Redesigning a minibinder for ribosomal protein bS6

The binder covers a face of strands, flanked by loops and a short helical stretch, on small ribosomal subunit protein bS6 from Erythrobacteraceae. It has 89 residues, and its second helix makes most of the contacts. All structures and binding changes here are a computational model's predictions, not observations.

Target: MALYEHVFLARQDLSQAQVDALAAAATEIVEANAGKVTKTETWGLKSLAYKIDRNRKAHFVMLNIEGPGSLVAELERQNRINEDIIRWLTIAVDEEEEGPSVMMRKNDRDRKRRSDREERN

Starting binder: GDELSLEELRENVIKAFEDLRDFAERNGVSKGTRSELRVYALYFVSAAEDYLRAQGRLDEEIRRMLQEEAESGFHRSVAQIVRELLRRR

In silico complex, binder last:
């Protein structure tokens, strides 16, 4: 099988709970198609480089996926008909990036205020 | 309201290409910059597809070619693709 990085953008007016539901739905599609999501990152609501489908911002989500290429085709087909997802890109990769991506590390640095005692997640 | 003119779509392609080129020249394509490069690649593929779709020029072969270029991490072929995209027919 192969490894992929799948990034999708969700319309700006969704709540975080709705964005999380989109990530969970994508995970269900992956698992239903002989795959596995090995990392999920929400990069947050970010300004777009240019306006896309009436959005000036979008929620960015990244999934690391392991599975067959047919899984990617199905995931992208589902994204195409999902009104909450405005754009996506899937790239085959040779290995998963270890640890959080640079996009997460930038976000975490700006928001790292949580007490470290949330050991219970 | 958000229907972009053909000129605006063309400008998005130029901006997305320039941002991608500048990022790649400054940082290269590596594991440490991969997720950020993916964002630039997403913008370029999206802008190119929107511009071609508005002109009736987008088909499956072109979509695959754009995605294959994104997977290669950007090479000089992107600049050549942009020149062809922006050449009005």

1. L4K/S35A/L42P. Binder Leu4 grazes target Lys51, Ser35 contacts target Trp43 and Val102, and Leu42 rests on target Val7, Leu9, Trp88 and Leu89. After these changes, predicted affinity falls far below the starting design's. No reliable pose emerges; proline plausibly disrupts the main binding helix.

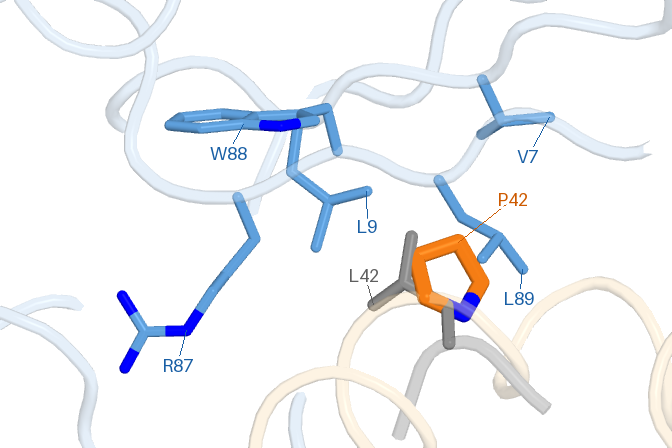
L42P near target Val7, Leu9, Trp88 and Leu89, with the old side chain gray, the new one orange and target residues blue. Only one of the repeated predictions is pictured each time, with dashes for its possible hydrogen bonds; the text follows the consensus of the predictions, so the two can differ.

2. K15Y/R38K. Binder Lys15 touches target Ala49, while Arg38 pairs with target Glu5 and leans on Ile91. The modelled complex is much weaker than the running best. Tyr15 makes only glancing contact, but Lys38 keeps the salt bridge, so the contacts hardly explain the size of the drop.

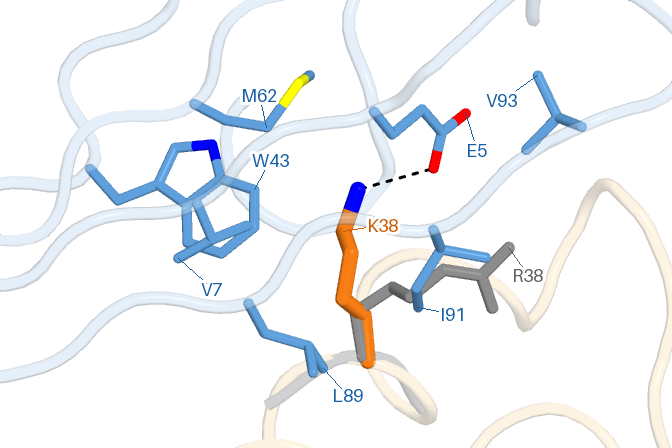
R38K near target Glu5, Val7 and Ile91.

3. L42V/Y43Q. Binder Leu42 occupies the target's hydrophobic patch, and Tyr43 lies along target Leu48 to Ile52. The predicted verdict is stabilizing, and both changes carry forward. Val42 retains target Leu9, Trp88 and Leu89; Gln43 retains the hydrogen bonds to Ala49 and Tyr50. Smaller side chains may let the binder settle closer, as its Ala16 now reaches target Tyr50.

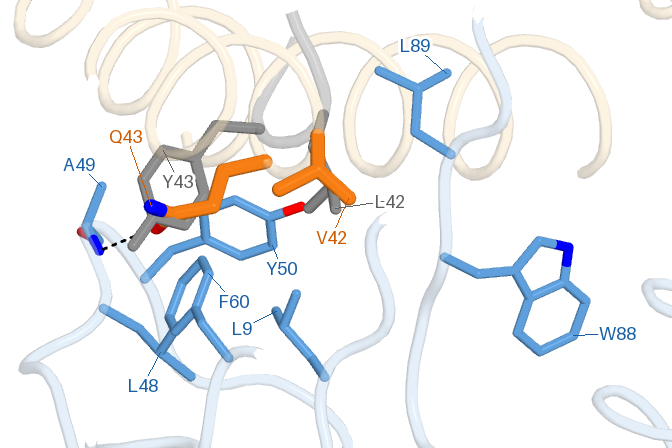
Y43Q and L42V near target Leu9, Leu48, Tyr50 and Trp88.

4. G32K/L37Y/R38L. Binder Gly32 brushes target Val102, Leu37 has no lasting contact, and Arg38 pairs with target Glu5 beside Val7, Trp43 and Ile91. This candidate is expected to bind more avidly and becomes the running best. Lys32 and Tyr37 add no contacts, while Leu38 lies against target Glu5 and Ile91. Leucine may suit this partly nonpolar spot, especially since binder Arg34 also offers Glu5 a positive charge.

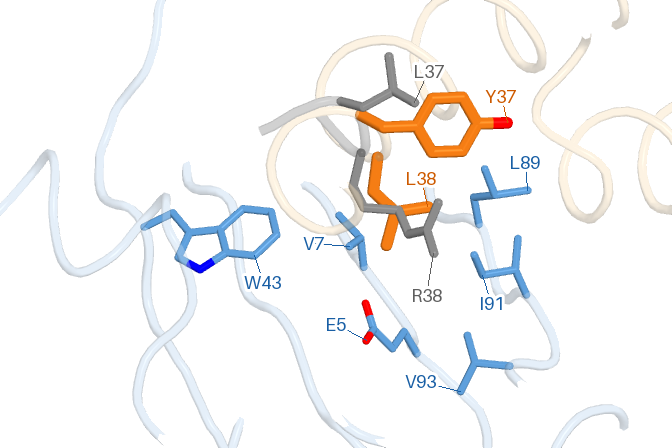
R38L and L37Y, with target Glu5, Val7 and Ile91.

5. L38R/V42L. Binder Leu38 touches target Glu5 and Ile91, and Val42 touches target Leu9, Trp88 and Leu89. Given its original residues here, the binder is predicted to bind worse. The salt bridge to target Glu5 and the Val7 contact return, but binder Arg34 leaves target Ile91. The smaller pair apparently fits better, though their shares cannot be separated.

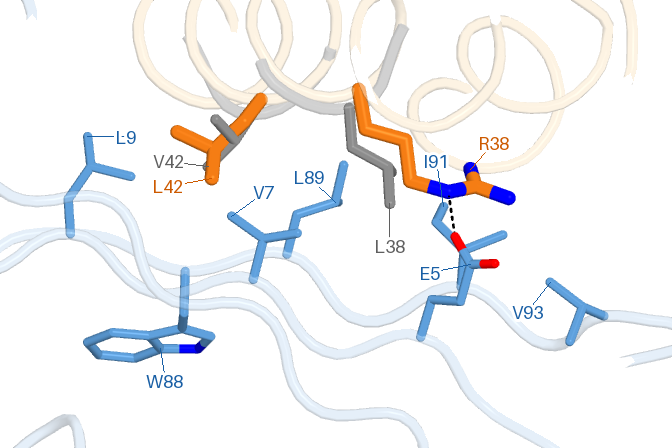
V42L and L38R near target Glu5, Val7, Leu9 and Ile91.

6. A24L/S46A. Binder Ala24, in the first helix, is clear of the target, and Ser46 rests against target Arg87. These changes bring a predicted gain in affinity, and both are kept. Ala46 holds the same contact, Leu24 makes none, and binder Ser35 gains a hydrogen bond to target Glu5. Alanine may steady the helix, or leucine may improve the binder's own packing.

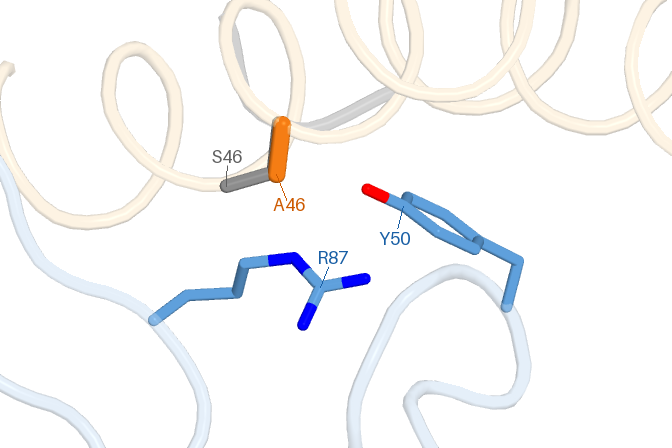
S46A beside target Tyr50 and Arg87.

7. V29L/S77R. Binder Val29 and Ser77 are loop residues with no steady target contact. The complex is predicted to be far less tight than the running best. Neither replacement reaches the target, yet binder Leu38 loses target Glu5 and Val7, and binder Arg63 nears the like-charged target Arg80. Any effect is probably indirect.

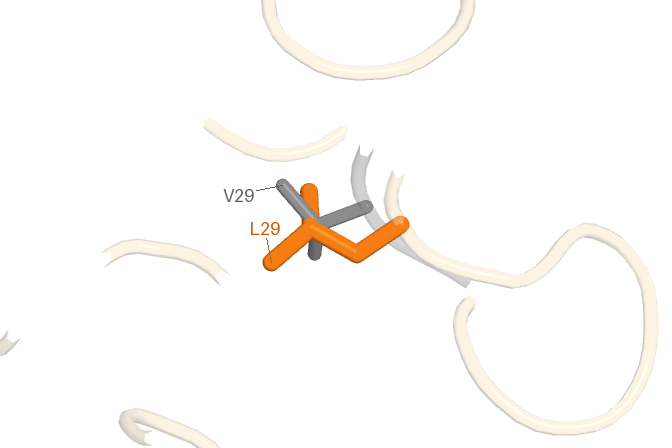
V29L, with no target residue close enough to draw.

8. L4P/Q67V/R83E. Binder Gln67, in the third helix, hydrogen-bonds to the backbone of target Thr90; Leu4 and Arg83 have no stable partners on the target. The computed verdict is roughly neutral, so the running best stays. Val67 only skims target Leu89 and Thr90, suggesting that the hydrogen bond is dispensable.

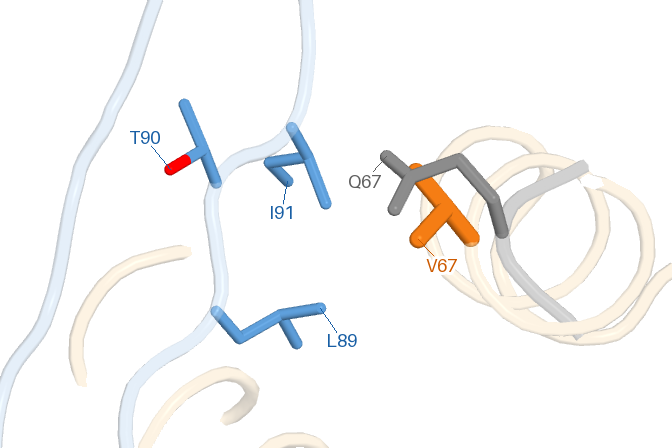
Q67V near target Leu89, Thr90 and Ile91.

9. D2E/E36D. Binder Asp2 forms a salt bridge with target Arg54, while Glu36 forms one with target Lys106 and touches Met103. This candidate is expected to bind less avidly. Glu2 switches to target Lys51; Asp36 keeps Lys106 but loses Met103, as does binder Val39. Both charges are preserved, so side-chain length seems to matter at one site or both.

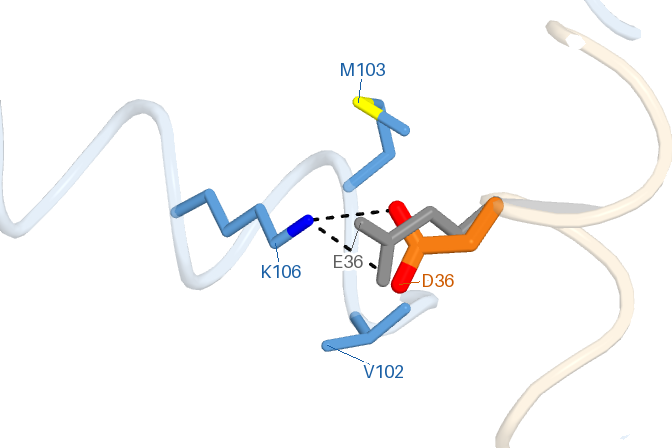
E36D near target Val102, Met103 and Lys106.

10. D2N/K31L. Binder Asp2 pairs with target Arg54, and Lys31 lies along target Glu95, Glu96 and Glu97, pairing with Glu95. With these changes, binding is predicted to be worse. Asn2 loses contact, and Leu31 touches the acidic loop without complementing its charge. The two missing salt bridges are a plausible cause.

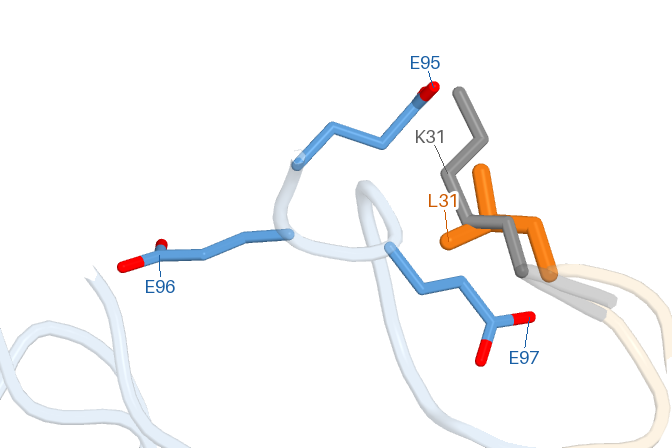
K31L beside target Glu95, Glu96 and Glu97.

11. M65R/S77R. Neither binder Met65 nor Ser77 has a lasting target contact. Predicted affinity is about level with the running best, which stands. Both arginines stay off the interface. Since S77R is tolerated here, V29L becomes the likelier cause of the loss in candidate 7.

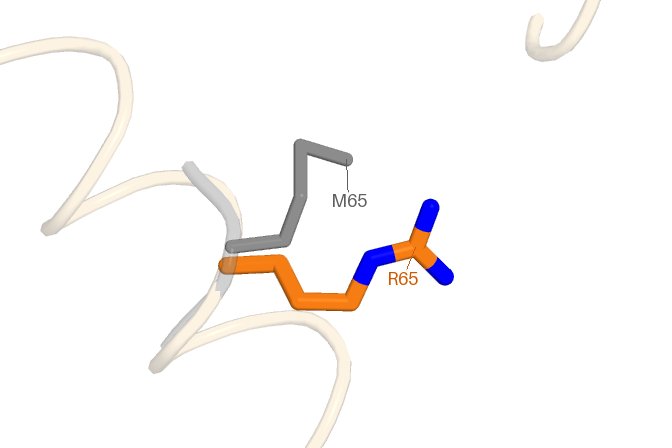
M65R, with no target residue near enough to show.

12. V42I/A46F. Binder Val42 sits on target Leu9, Trp88 and Leu89, and Ala46 on target Arg87. The modelled complex binds far less tightly. Phe46 spreads over all four, Ile42 moves to target Val7 and Leu89, and the pose shifts, costing binder Lys31 its packing on the acidic loop. The added bulk probably displaces the helix.

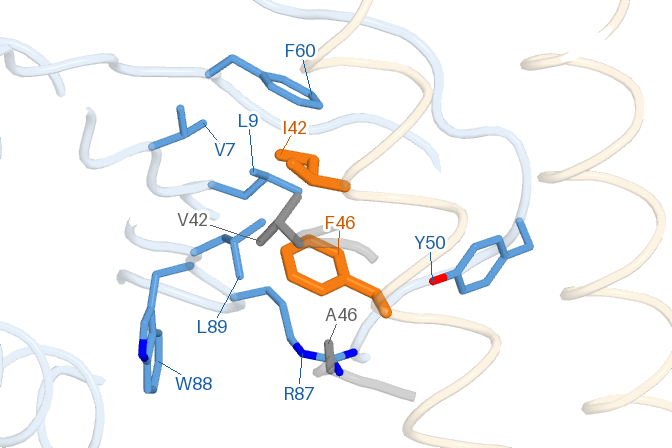
A46F and V42I near target Val7, Leu9, Arg87 and Trp88.

13. A46Y/A47E. Binder Ala46 touches target Arg87, while Ala47 touches target Tyr50 and hydrogen-bonds to it through its backbone. The predicted verdict is strongly destabilizing. Tyr46 reaches target Leu48 and Arg56 instead, and binder residues 43 and 47 both lose their backbone bonds to Tyr50. Again, large side chains seem to fit poorly here.

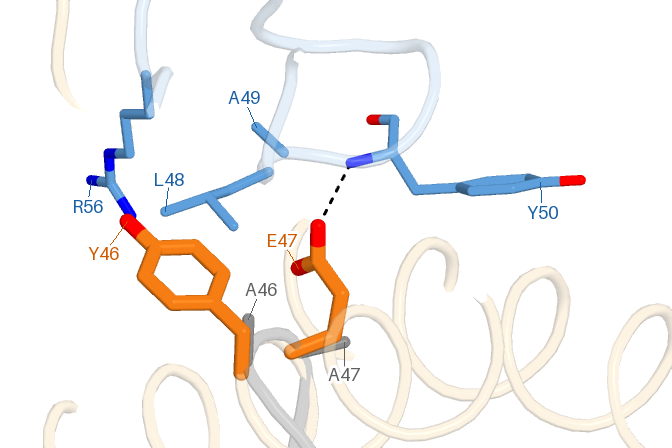
A46Y and A47E near target Leu48, Tyr50 and Arg56, with the old binder overlaid on the new pose.

14. D2N/D59S/I81F. Of these binder residues, only Asp2 holds the target, through Arg54. This candidate is expected to bind less avidly than the running best. None of the replacements makes steady contact. Losing the salt bridge may contribute, although Ser59 or Phe81 could alter the binder itself.

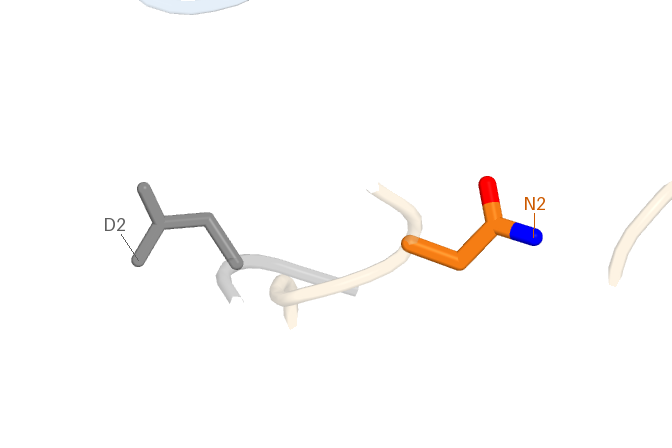
D2N, with the old binder overlaid on the new pose and no target residue in drawing range.

15. D2N/K31L/E49N. Binder Asp2 and Lys31 pair with target Arg54 and Glu95, while Glu49 has no regular partner on the target. So changed, the binder is predicted to bind worse. Both salt bridges vanish, as in candidate 10, and Asn49 supplies no contact to make up for them.

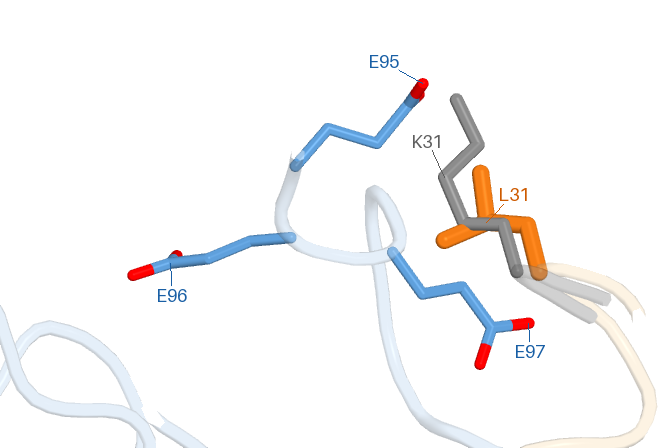
K31L next to target Glu95, Glu96 and Glu97.

16. E36Q/Q43M/A47F. Binder Glu36 engages target Met103 and Lys106, while Gln43 and Ala47 hold the target loop from Leu48 to Tyr50. A large loss in affinity is predicted. No dependable pose is found, so the cause is uncertain, but the changes remove a charge and a polar side chain and may crowd target Tyr50.

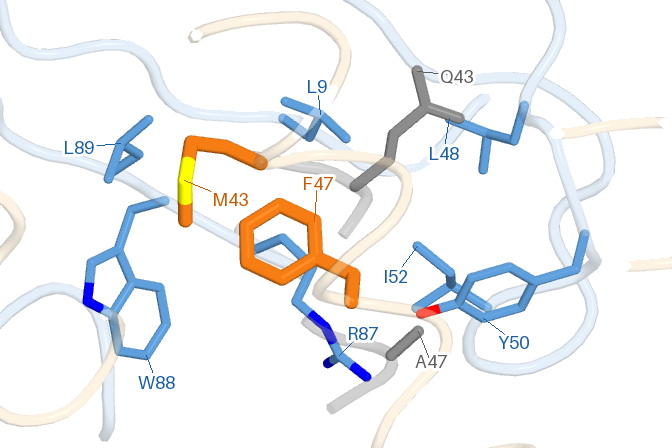
Q43M and A47F near target Leu48, Tyr50 and Ile52.

17. D19E/S35T. Binder Asp19 grazes target Ala49, and Ser35 touches target Trp43 and hydrogen-bonds to Glu5. The complex is expected to be about as tight as the running best, so neither change is kept. Glu19 settles on target Ala49, while Thr35 keeps Trp43 and bonds to Ser101 instead. These look like even trades.

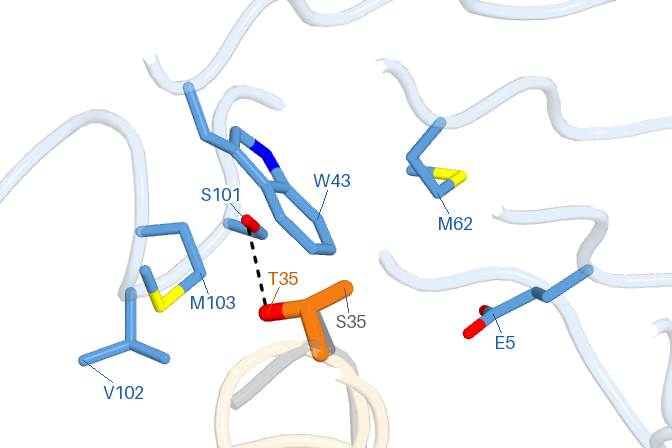
S35T near target Glu5, Trp43 and Ser101.

The overall best is candidate 6, carrying A24L/G32K/L37Y/R38L/L42V/Y43Q/S46A. It is predicted to bind far better than the starting design, with a confidently modelled interface.

Final binder: GDELSLEELRENVIKAFEDLRDFLERNGVSKKTRSEYLVYAVQFVAAAEDYLRAQGRLDEEIRRMLQEEAESGFHRSVAQIVRELLRRR

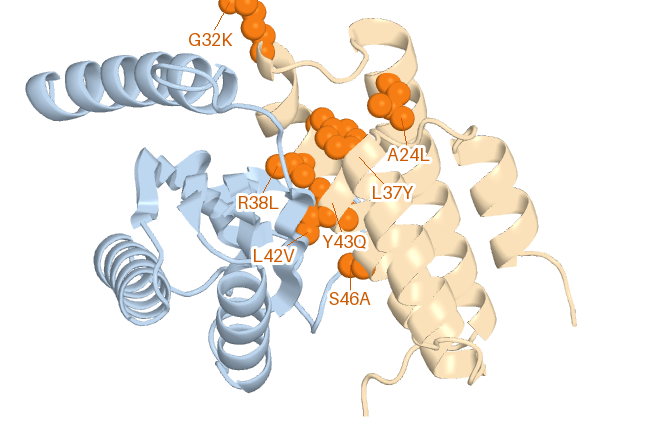
The final complex, with the target pale blue, the binder pale orange and side chains that differ from the start as orange spheres.

The predictions favor a second helix with compact nonpolar side chains against the target's strands: Leu38 on Val7 and Ile91, Val39 on Trp43, Phe60 and Met103, and Val42 on Leu9, Trp88 and Leu89. Further along, they favor binder Gln43 for hydrogen bonding to the target loop, and small residues at 46 and 47 against target Arg87 and Tyr50.

Around that center, the preferred designs keep complementary charges: binder Asp2 with target Arg54, Lys31 with Glu95, and Glu36 with Lys106. Binder Arg34 and Asp50 also pair with target Glu5 and Arg87, but are never varied. Binder positions 35 and 67 appear more forgiving.

Because every candidate combines changes, these preferences remain inferences. The predictions argue against proline in the binding helix, aromatic bulk at binder positions 46 and 47, neutralizing the peripheral salt bridges, and assuming that a change away from the interface, such as V29L, is harmless.